Target, a SnoaL-like domain-containing protein (residues unprefixed): MVDDQVSRNLKGMDDLDFTGWNRADWDGVFAHHHTDDVLVDWKGQPPTRGVREHIDAMKAYVASVGGTPPQITSHPIAFGSGEWTCVIGEFEGGGRMVTVAKWHDGAIAEEYIWA

Starting antibody Fv (heavy chain H:, light chain L:, each numbered sequentially): VH: QVQLQQSGPRLVRPSQTLSLTCAISGDSITKSGSLWSWIRQSPSRGLEWLGRTVTFPLGSNDYAVSVKSRITVNPDTSRNQFTLQLNSVTPEDTALYYCARQDVTGSGAVLPFEYWGQGTLVTVSS VL: QSALTQPASVSGSPGQSITISCTGTSSDGVDYNSVSWYQQHPDKAPKVLLYEVSKRPSGVSSRFSGSKSGNTASLTISGLQAEDQADYHCSSRAGKNHWVFGGGTKLTVL

A model of the two together, with the target as the first chain:
């Protein structure tokens, strides 16, 4: 059996970053790829629960840096196992982010982010 | 209640680096939508915004063109503080230095500087 | 040099109204919808009076009002009182959350 679950989730990760984040599509693509009660744990921060709380924090950040999200240009490392994905994102101009996500029914239920 | 407490030397010699620290209490430097700035004031130039740091979720620094080649603003999230380093100072860098904070509203508007440190008068002379 | 020009000083008597201007240029990249005004008493940090041209934070007297026209923002202080004697600074956003200040105006209450 082909590992279809991992492949679908990795495509979801691409869509989340390259469309949801890069285009600031908060209520559309960005929201779509998270469960309503998603746990988001930015390492070094208290975690948040809820997709709305996560979106509100990201909108505030984007406004604080001038209104345009820092652009993610590629996922040079992307793999998964079972319900989990691990992706390294590269930003325009340099910098990297590691996202480890646990998926439930095609949406992220837990997200752990190192930047 | 948010407070900004400044520290650092008050006398710096020309060509050296001016270094100041702003310690934050009552909130976190990593609060989403907060901007942490250095602003200075002199009789000849008035208030002058120098630069800022944003720490969460992604670090971002930006600086005024007039000092861009000499300035660094560094957050230190483990100590809940941020620093100013201004290299190669001259007597024209003599000023009262403030750290300050702005916040972004839920609608995305960037508010004015509502929180200020107590100010540090830095003299640059031999 | 300040991107925003303010008069160096203004004066008025108690009870009068005074207006302080803050003028830029058409090419300065300043967002005149984000103009803020600060009051600064001697030996104290600036305090916000107005933001987004005319909005007052909680606790700021309605005697302070703001407006703009073209490249000029204005702070009006009505019913002038002795404690209004202070320096006044305008500020606004330029570019991607860069900030510029006016040169400051010393208000003397006669």
């Amino acid at each position: 059996m082909v590992d279809d679950q991992v492949s679908r989730n990795l495509k979801g990760m691409d869509d989340l970053d390259f469309t949801g984040w890069n285009r600031a599509d908060w209520d559309g693509v960005f929201a779509h790829h998270h469960t309503d009660d998603v746990l988001v744990d930015w390492k070094g921060q208290p975690p948040t629960r809820g997709v709305r709380e996560h979106i509100d924090a990201m909108k505030a950040y984007v406004a604080s840096v001038g209104g345009t999200p820092p652009q993610i240009t590629s996922h040079p490392i992307a793999f998964g196992s079972g319900e989990w994905t691990c992706v390294i994102g590269e930003f325009e101009g340099g910098g990297r982010m590691v996202t480890v996500a646990k998926w439930h029914d095609g949406a992220i239920a837990e997200e752990y982010i190192w930047a | 209640q948010v407070q900004l407490q400044q520290s650092g030397p008050r006398l710096v010699r020309p060509s050296q680096t001016l270094s100041l620290t702003c310690a934050i209490s009552g909130d976190s430097i990593t609060k989403s939508g907060s901007l942490w700035s250095w602003i200075r004031q002199s009789p000849s130039r008035g208030l002058e915004w120098l630069g800022r740091t944003v720490t969460f979720p992604l670090g971002s620094n930006d600086y005024a063109v007039s000092v861009k080649s000499r300035i660094t603003v560094n957050p230190d999230t483990s100590r809940n503080q941020f620093t100013l380093q201004l290299n190669s100072v001259t007597p024209e860098d003599t000023a009262l230095y403030y750290c300050a904070r702005q916040d972004v509203t839920g609608s995305g508007a960037v508010l004015p500087f509502e929180y200020w440190g107590q100010g540090t008068l830095v003299t640059v002379s031999s | 040099q300040s991107a925003l020009t303010q008069p160096a000083s203004v004066s008025g008597s108690p009870g009068q109204s005074i207006t302080i201007s803050c003028t830029g240029t058409s090419s300065d990249g300043v967002d005149y919808n984000s103009v803020s005004w600060y009051q600064q008493h001697p030996d104290k940090a600036p305090k916000v009076l107005l933001y987004e041209v005319s909005k007052r934070p909680s606790g700021v007297s309605s005697r302070f009002s703001g407006s703009k026209s073209g490249n000029t923002a204005s702070l009006t202080i009505s019913g002038l009182q002795a404690e209004d004697q202070a320096d006044y600074h305008c500020s606004s956003r330029a570019g991607k959350n860069h900030w510029v200040f006016g040169g400051g105006t010393k208000l003397t209450v006669l």

All structures and outcomes here are computed predictions, and no binding has been measured.

Step 1. How does predicted affinity change with H:Ser32Asp + H:Gly33Phe?

Prediction: It holds about steady, so the starting design remains the parent sequence, on which the next swaps are made. In CDR-H1, H:Asp32 gives up serine's hydrogen bond to the Ala57 backbone, while H:Phe33 lies against Trp42, Gln45, Ala57, Ala60 and Tyr61, where glycine made little contact. The binder shifts and H:Thr30 loses Gln45, so gains and losses may cancel.

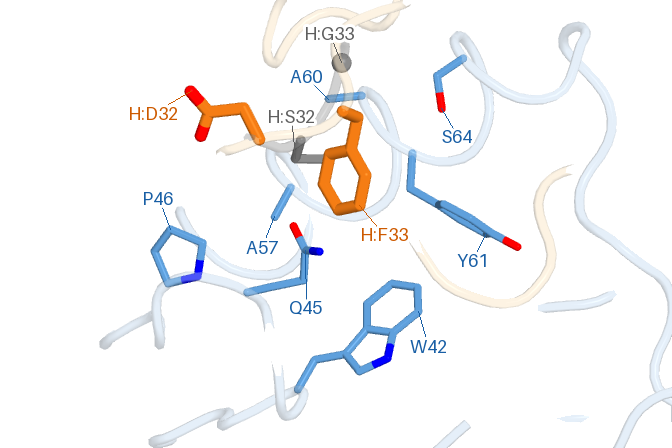
H:Ser32Asp + H:Gly33Phe near Trp42, Gln45, Ala57 and Tyr61, with old side chains gray, new ones orange and target residues blue. Here and below, any dashes link polar atoms that lie close in one sampled model; the text goes by what most predictions agree on, which may be fewer bonds.

Step 2. After H:Pro57Ile + L:Asn97Gly, does the antibody bind more or less avidly?

Prediction: Far less avidly, it seems. In the parent sequence, H:Pro57 of CDR-H2 nestles against Trp42, Met58 and Tyr61, and L:Asn97 of CDR-L3 hydrogen-bonds to the backbone of Ala63 and Ser64. The variant cannot be placed reliably, and neither swap can be blamed alone.

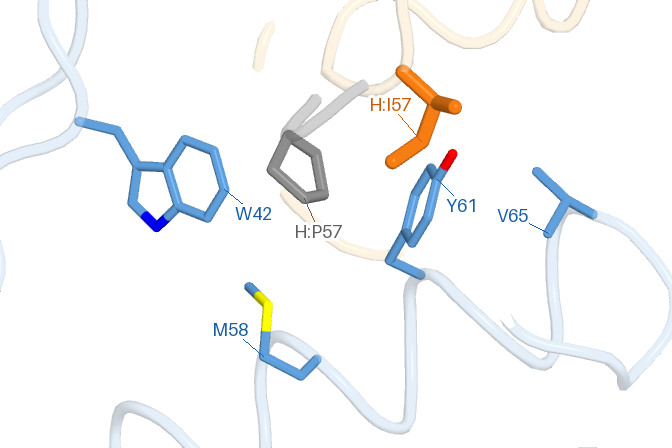
H:Pro57Ile laid onto the parent pose, near Trp42, Met58 and Tyr61.

Step 3. Judge the H:Val104Ile variant: does binding drop?

Prediction: Yes, modelled binding drops sharply. This CDR-H3 residue keeps Ala63 and Ser64 and adds Ala60, and H:Arg52 gains a hydrogen bond to the Ser64 backbone. However, H:Thr30 loses its bond to Gln45 and H:Val54 leaves Val65. The extra bulk against the helix may nudge other loops out of position.

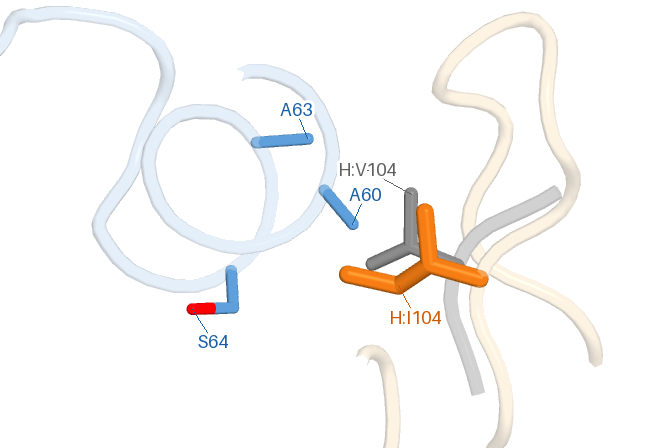
H:Val104Ile beside Ala60, Ala63 and Ser64.

Step 4. What change in predicted affinity results from H:Phe56Met + H:Val104Leu?

Prediction: It falls steeply, and no dependable complex emerges. Methionine replaces the CDR-H2 ring that rests on Trp42 and Gln45, while leucine enlarges the side chain facing Ala63 and Ser64. Either could spoil the fit.

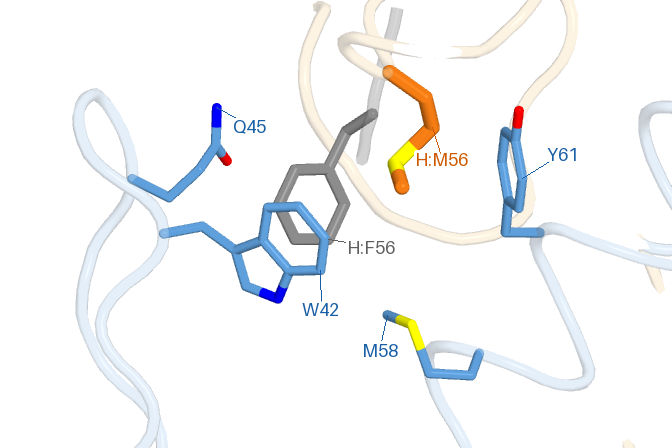
H:Phe56Met overlaid on the parent pose, near Trp42 and Gln45.

Step 5. After H:Leu58Val + L:Asn97Thr, is the target bound more or less avidly?

Prediction: Less avidly, it seems. The shorter H:Val58 keeps Tyr61 and Phe91 but no longer reaches Pro70. L:Thr97 trades asparagine's hydrogen bonds for contact with Val65. The lost nonpolar reach is a plausible cause, though the swaps are not separated here.

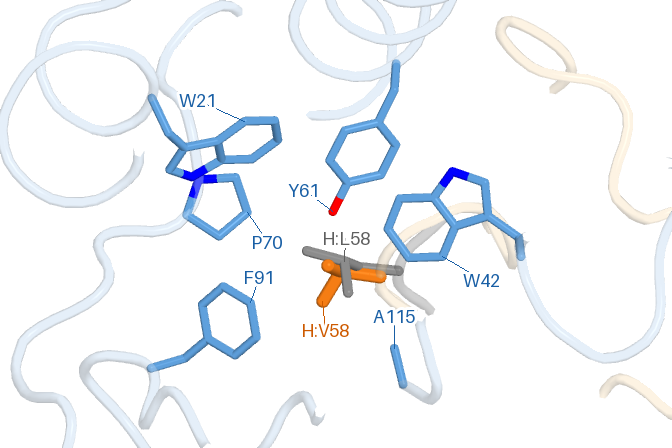
H:Leu58Val among Tyr61, Pro70 and Phe91.

Step 6. Judge H:Gly33Trp + H:Ser60Leu: does binding drop?

Prediction: Yes, computed binding drops a long way. H:Gly33 only grazes Ala60, Tyr61 and Ser64, and H:Ser60 skims Val65. Enlarging both might crowd this helix, but without a trustworthy pose that remains a guess.

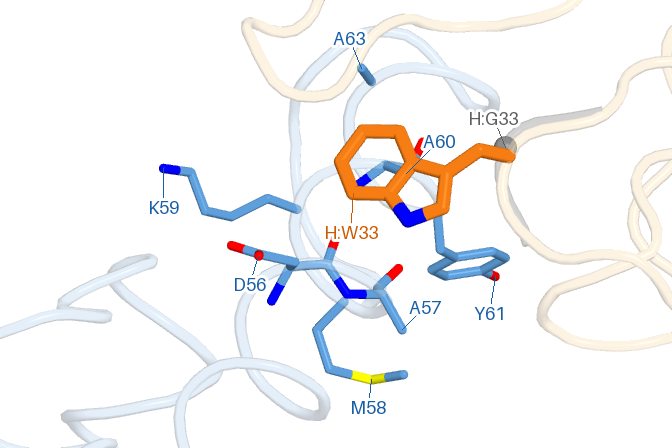
H:Gly33Trp laid onto the parent pose, near Ala57, Ala60 and Tyr61.

Step 7. How does predicted affinity respond to H:Phe56Ser?

Prediction: It falls heavily, leaving the binder's placement uncertain. This lone swap points to the value of the ring, since a small polar serine probably cannot cover Trp42 and Gln45 as phenylalanine does.

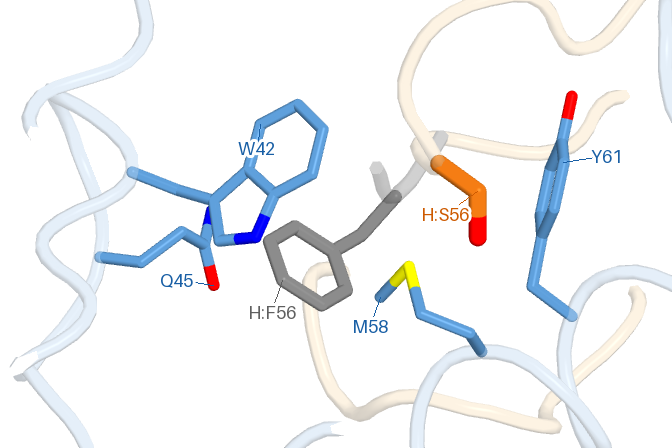
H:Phe56Ser superimposed on the parent pose, near Trp42 and Gln45.

Step 8. After H:Phe56Leu + L:Asn97Ser, does the antibody bind more or less avidly?

Prediction: Much less avidly, it seems, with no settled pose. Leucine is nonpolar but offers Trp42 no flat aromatic face, which fits the other losses at H:56. Shortening L:Asn97 may also contribute.

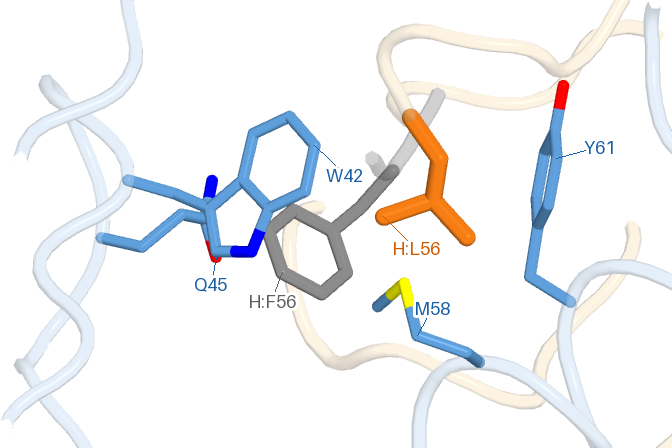
H:Phe56Leu overlaid on the parent pose, near Trp42 and Gln45.

Step 9. Judge H:Pro57Phe + L:Asn97Thr: does binding drop?

Prediction: Yes, expected binding drops sharply. The swaps replace a rigid proline beside Trp42, Met58 and Tyr61 with a large aromatic residue, and remove the amide bonded to Ala63 and Ser64. No reliable complex results, so contacts cannot explain the loss.

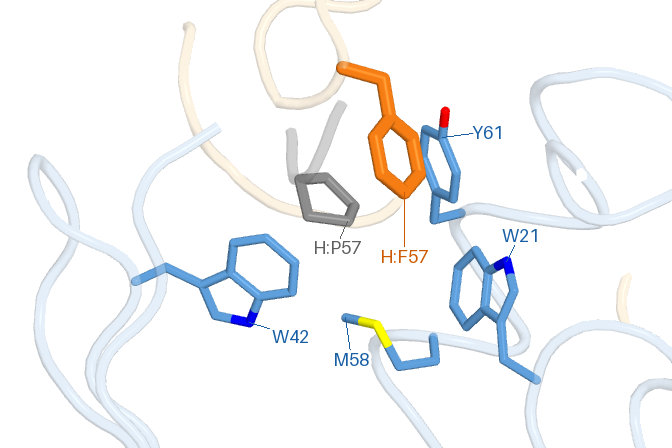
H:Pro57Phe laid onto the parent pose, among Trp21, Trp42, Met58 and Tyr61.

Step 10. What happens to predicted affinity with H:Ser32Tyr?

Prediction: It falls a long way, and the binder finds no convincing position. H:Ser32 sits close enough to hydrogen-bond to the Ala57 backbone, and tyrosine is probably too long to do the same.

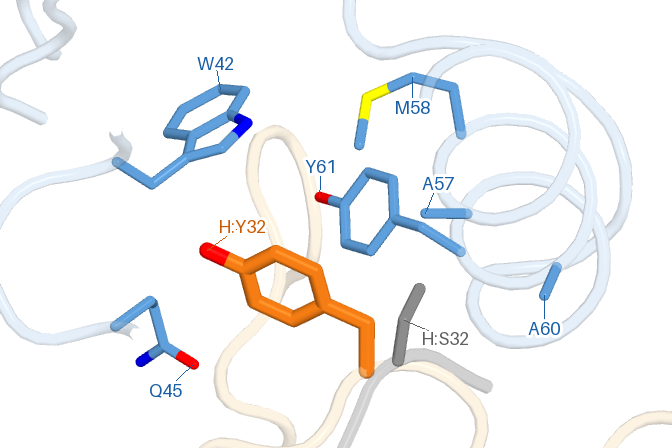
H:Ser32Tyr superimposed on the parent pose, near Gln45, Ala57 and Tyr61.

Step 11. After H:Gly106Lys + L:Asn97Thr, is the target bound more or less avidly?

Prediction: More avidly, it seems, and both swaps enter the parent sequence. Neither glycine nor lysine at H:106, in CDR-H3, makes lasting contact with the target. L:Thr97 loses the bonds to Ala63 and Ser64 and only brushes Val65 and Gly66. These contacts do not account for the gain.

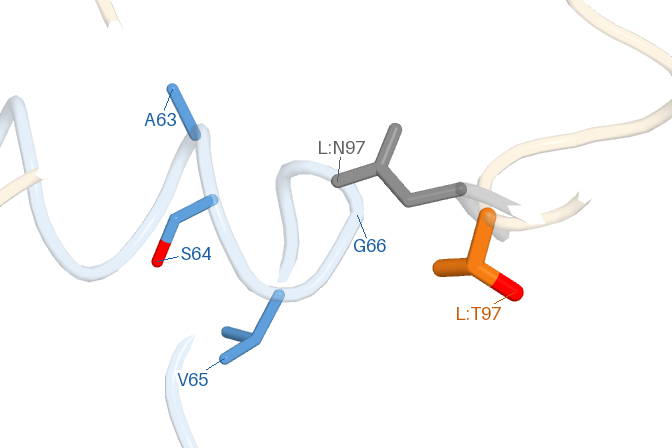
L:Asn97Thr beside Ala63, Ser64, Val65 and Gly66.

Step 12. Judge H:Phe56Tyr + H:Lys106Ala: does binding drop?

Prediction: No, modelled binding holds about steady, and the parent sequence stays as it is. Tyrosine preserves the packing against Trp42 and Gln45, consistent with a need for an aromatic ring, while H:Ala106 just grazes Lys59. Elsewhere, H:Leu58 gains Trp42 but loses its backbone bond to Tyr61, L:Lys96 meets Gly66, and H:Val104 leaves Ala63.

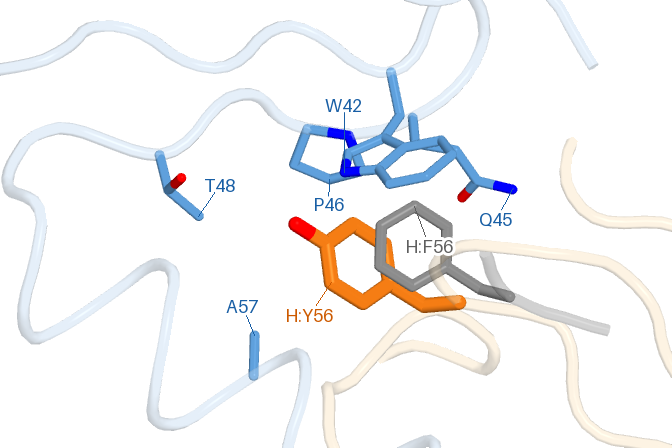
H:Phe56Tyr beside Trp42, Gln45 and Pro46.

Step 13. How does predicted affinity change with H:Gly33Leu + L:Lys96Leu?

Prediction: It falls steeply, with no credible pose. Both original residues touch the target only lightly, H:Gly33 at Ala60 and Tyr61, and L:Lys96 at Gly66 and Thr68. Bulk at H:33 may require a rearrangement like that in step 1, though losing the lysine could also matter.

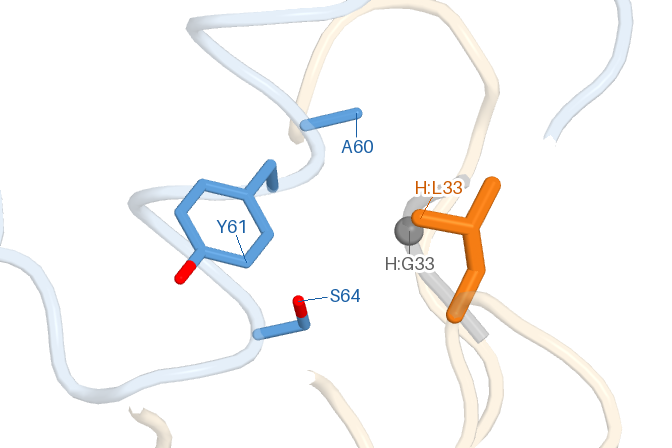
H:Gly33Leu near Ala60, Tyr61 and Ser64.

Step 14. After H:Pro57Phe, does the antibody bind more or less avidly?

Prediction: More avidly, it seems, and the swap is carried forward. Phenylalanine keeps proline's partners, Trp42, Met58 and Tyr61, and extends to Trp21, Met97, Ile113 and Ala115, apparently filling a hydrophobic pocket. The backbones of H:Phe57 and H:Thr55 now hydrogen-bond to Gln45, while the bonds from H:Thr30 to Gln45 and H:Leu58 to Tyr61 disappear.

This variant differs from that of step 9 only by H:Lys106. The ring's predicted benefit therefore depends on its sequence background, perhaps through an indirect effect on loop shape.

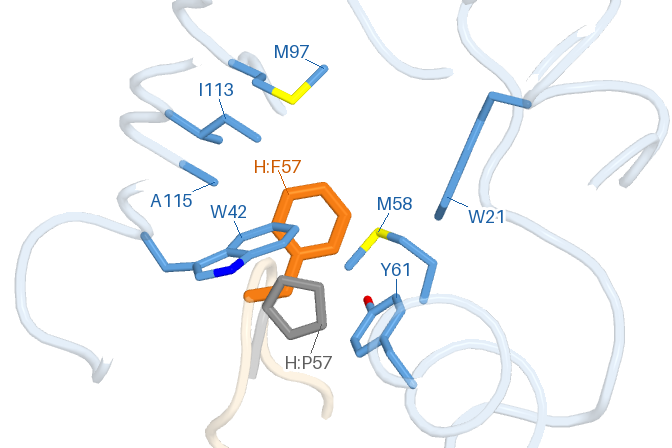
H:Pro57Phe among Trp21, Trp42, Met58, Tyr61, Met97, Ile113 and Ala115.

Step 15. Judge H:Leu58Glu + H:Ser60Phe: does binding drop?

Prediction: Yes, computed binding drops heavily, and the pose becomes uncertain. Glutamate brings a charge to where leucine meets Tyr61, Pro70 and Phe91, which is probably costly on so nonpolar a patch. Phenylalanine may also be too large where H:Ser60 rests against Val65.

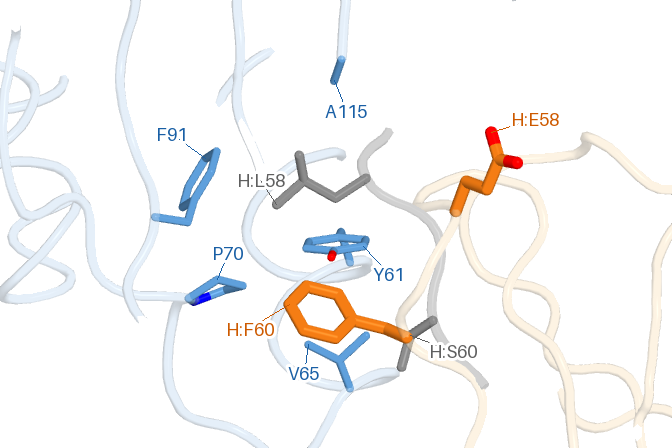
H:Leu58Glu + H:Ser60Phe laid onto the parent pose, near Tyr61, Val65, Pro70 and Phe91.

Step 16. What change in predicted affinity results from H:Leu35Ile + H:Thr55Val?

Prediction: It rises, and both swaps are kept. H:Ile35 lies against Ser64 as leucine did, and H:Val55 retains the backbone bond to Gln45, which needs no side-chain hydroxyl. The unchanged contacts leave the gain unexplained, although either swap might help support the loops.

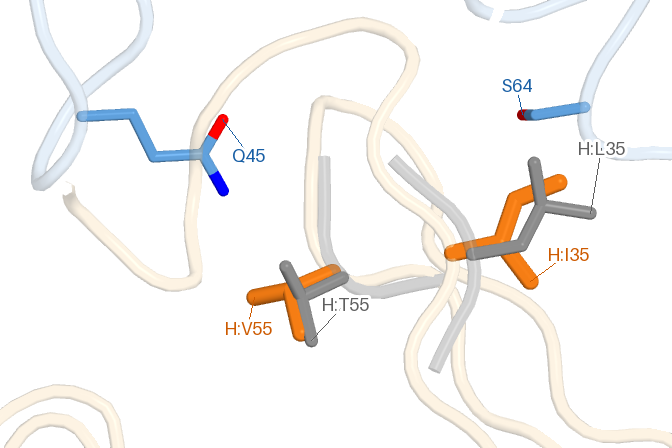
H:Leu35Ile + H:Thr55Val with Gln45 and Ser64.

The best design overall carries H:Leu35Ile + H:Thr55Val + H:Pro57Phe + H:Gly106Lys + L:Asn97Thr. It ranks far above the start, and its interface is predicted with confidence.

Its sequence: VH: QVQLQQSGPRLVRPSQTLSLTCAISGDSITKSGSIWSWIRQSPSRGLEWLGRTVVFFLGSNDYAVSVKSRITVNPDTSRNQFTLQLNSVTPEDTALYYCARQDVTKSGAVLPFEYWGQGTLVTVSS VL: QSALTQPASVSGSPGQSITISCTGTSSDGVDYNSVSWYQQHPDKAPKVLLYEVSKRPSGVSSRFSGSKSGNTASLTISGLQAEDQADYHCSSRAGKTHWVFGGGTKLTVL

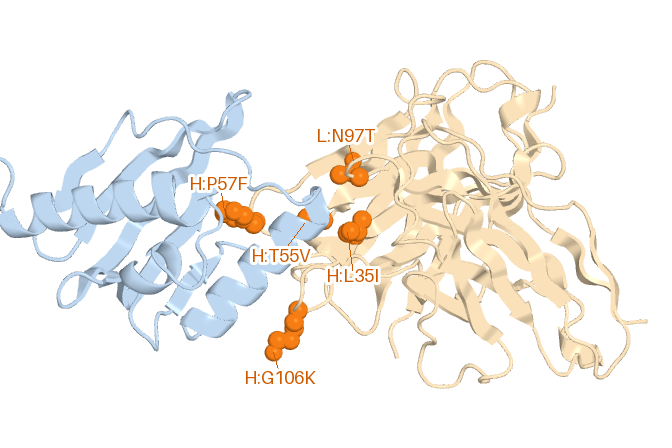
The whole final complex, with the target pale blue, the binder pale orange and side chains that differ from the start as orange spheres.

Against this target, the predictions favor an interface carried by a hydrophobic CDR-H2. That means an aromatic ring at H:56 against Trp42, phenylalanine at H:57 reaching toward Trp21, Met97 and Ile113, and leucine at H:58 spanning Tyr61, Pro70 and Phe91. Backbone hydrogen bonds to Gln45 and Tyr61 accompany this packing. H:Phe57 is favored with lysine rather than glycine at H:106, and H:Ile35 and H:Val55 are favored as a pair.

Along the helix from Ala57 to Val65, the predictions prefer compact residues: serine at H:32 and valine at H:104, with glycine at H:33, serine at H:60 and threonine at L:97 supported only by paired swaps. They argue against removing the ring at H:56 or adding bulk at H:32 or H:104 and, less conclusively, against shortening or charging H:58.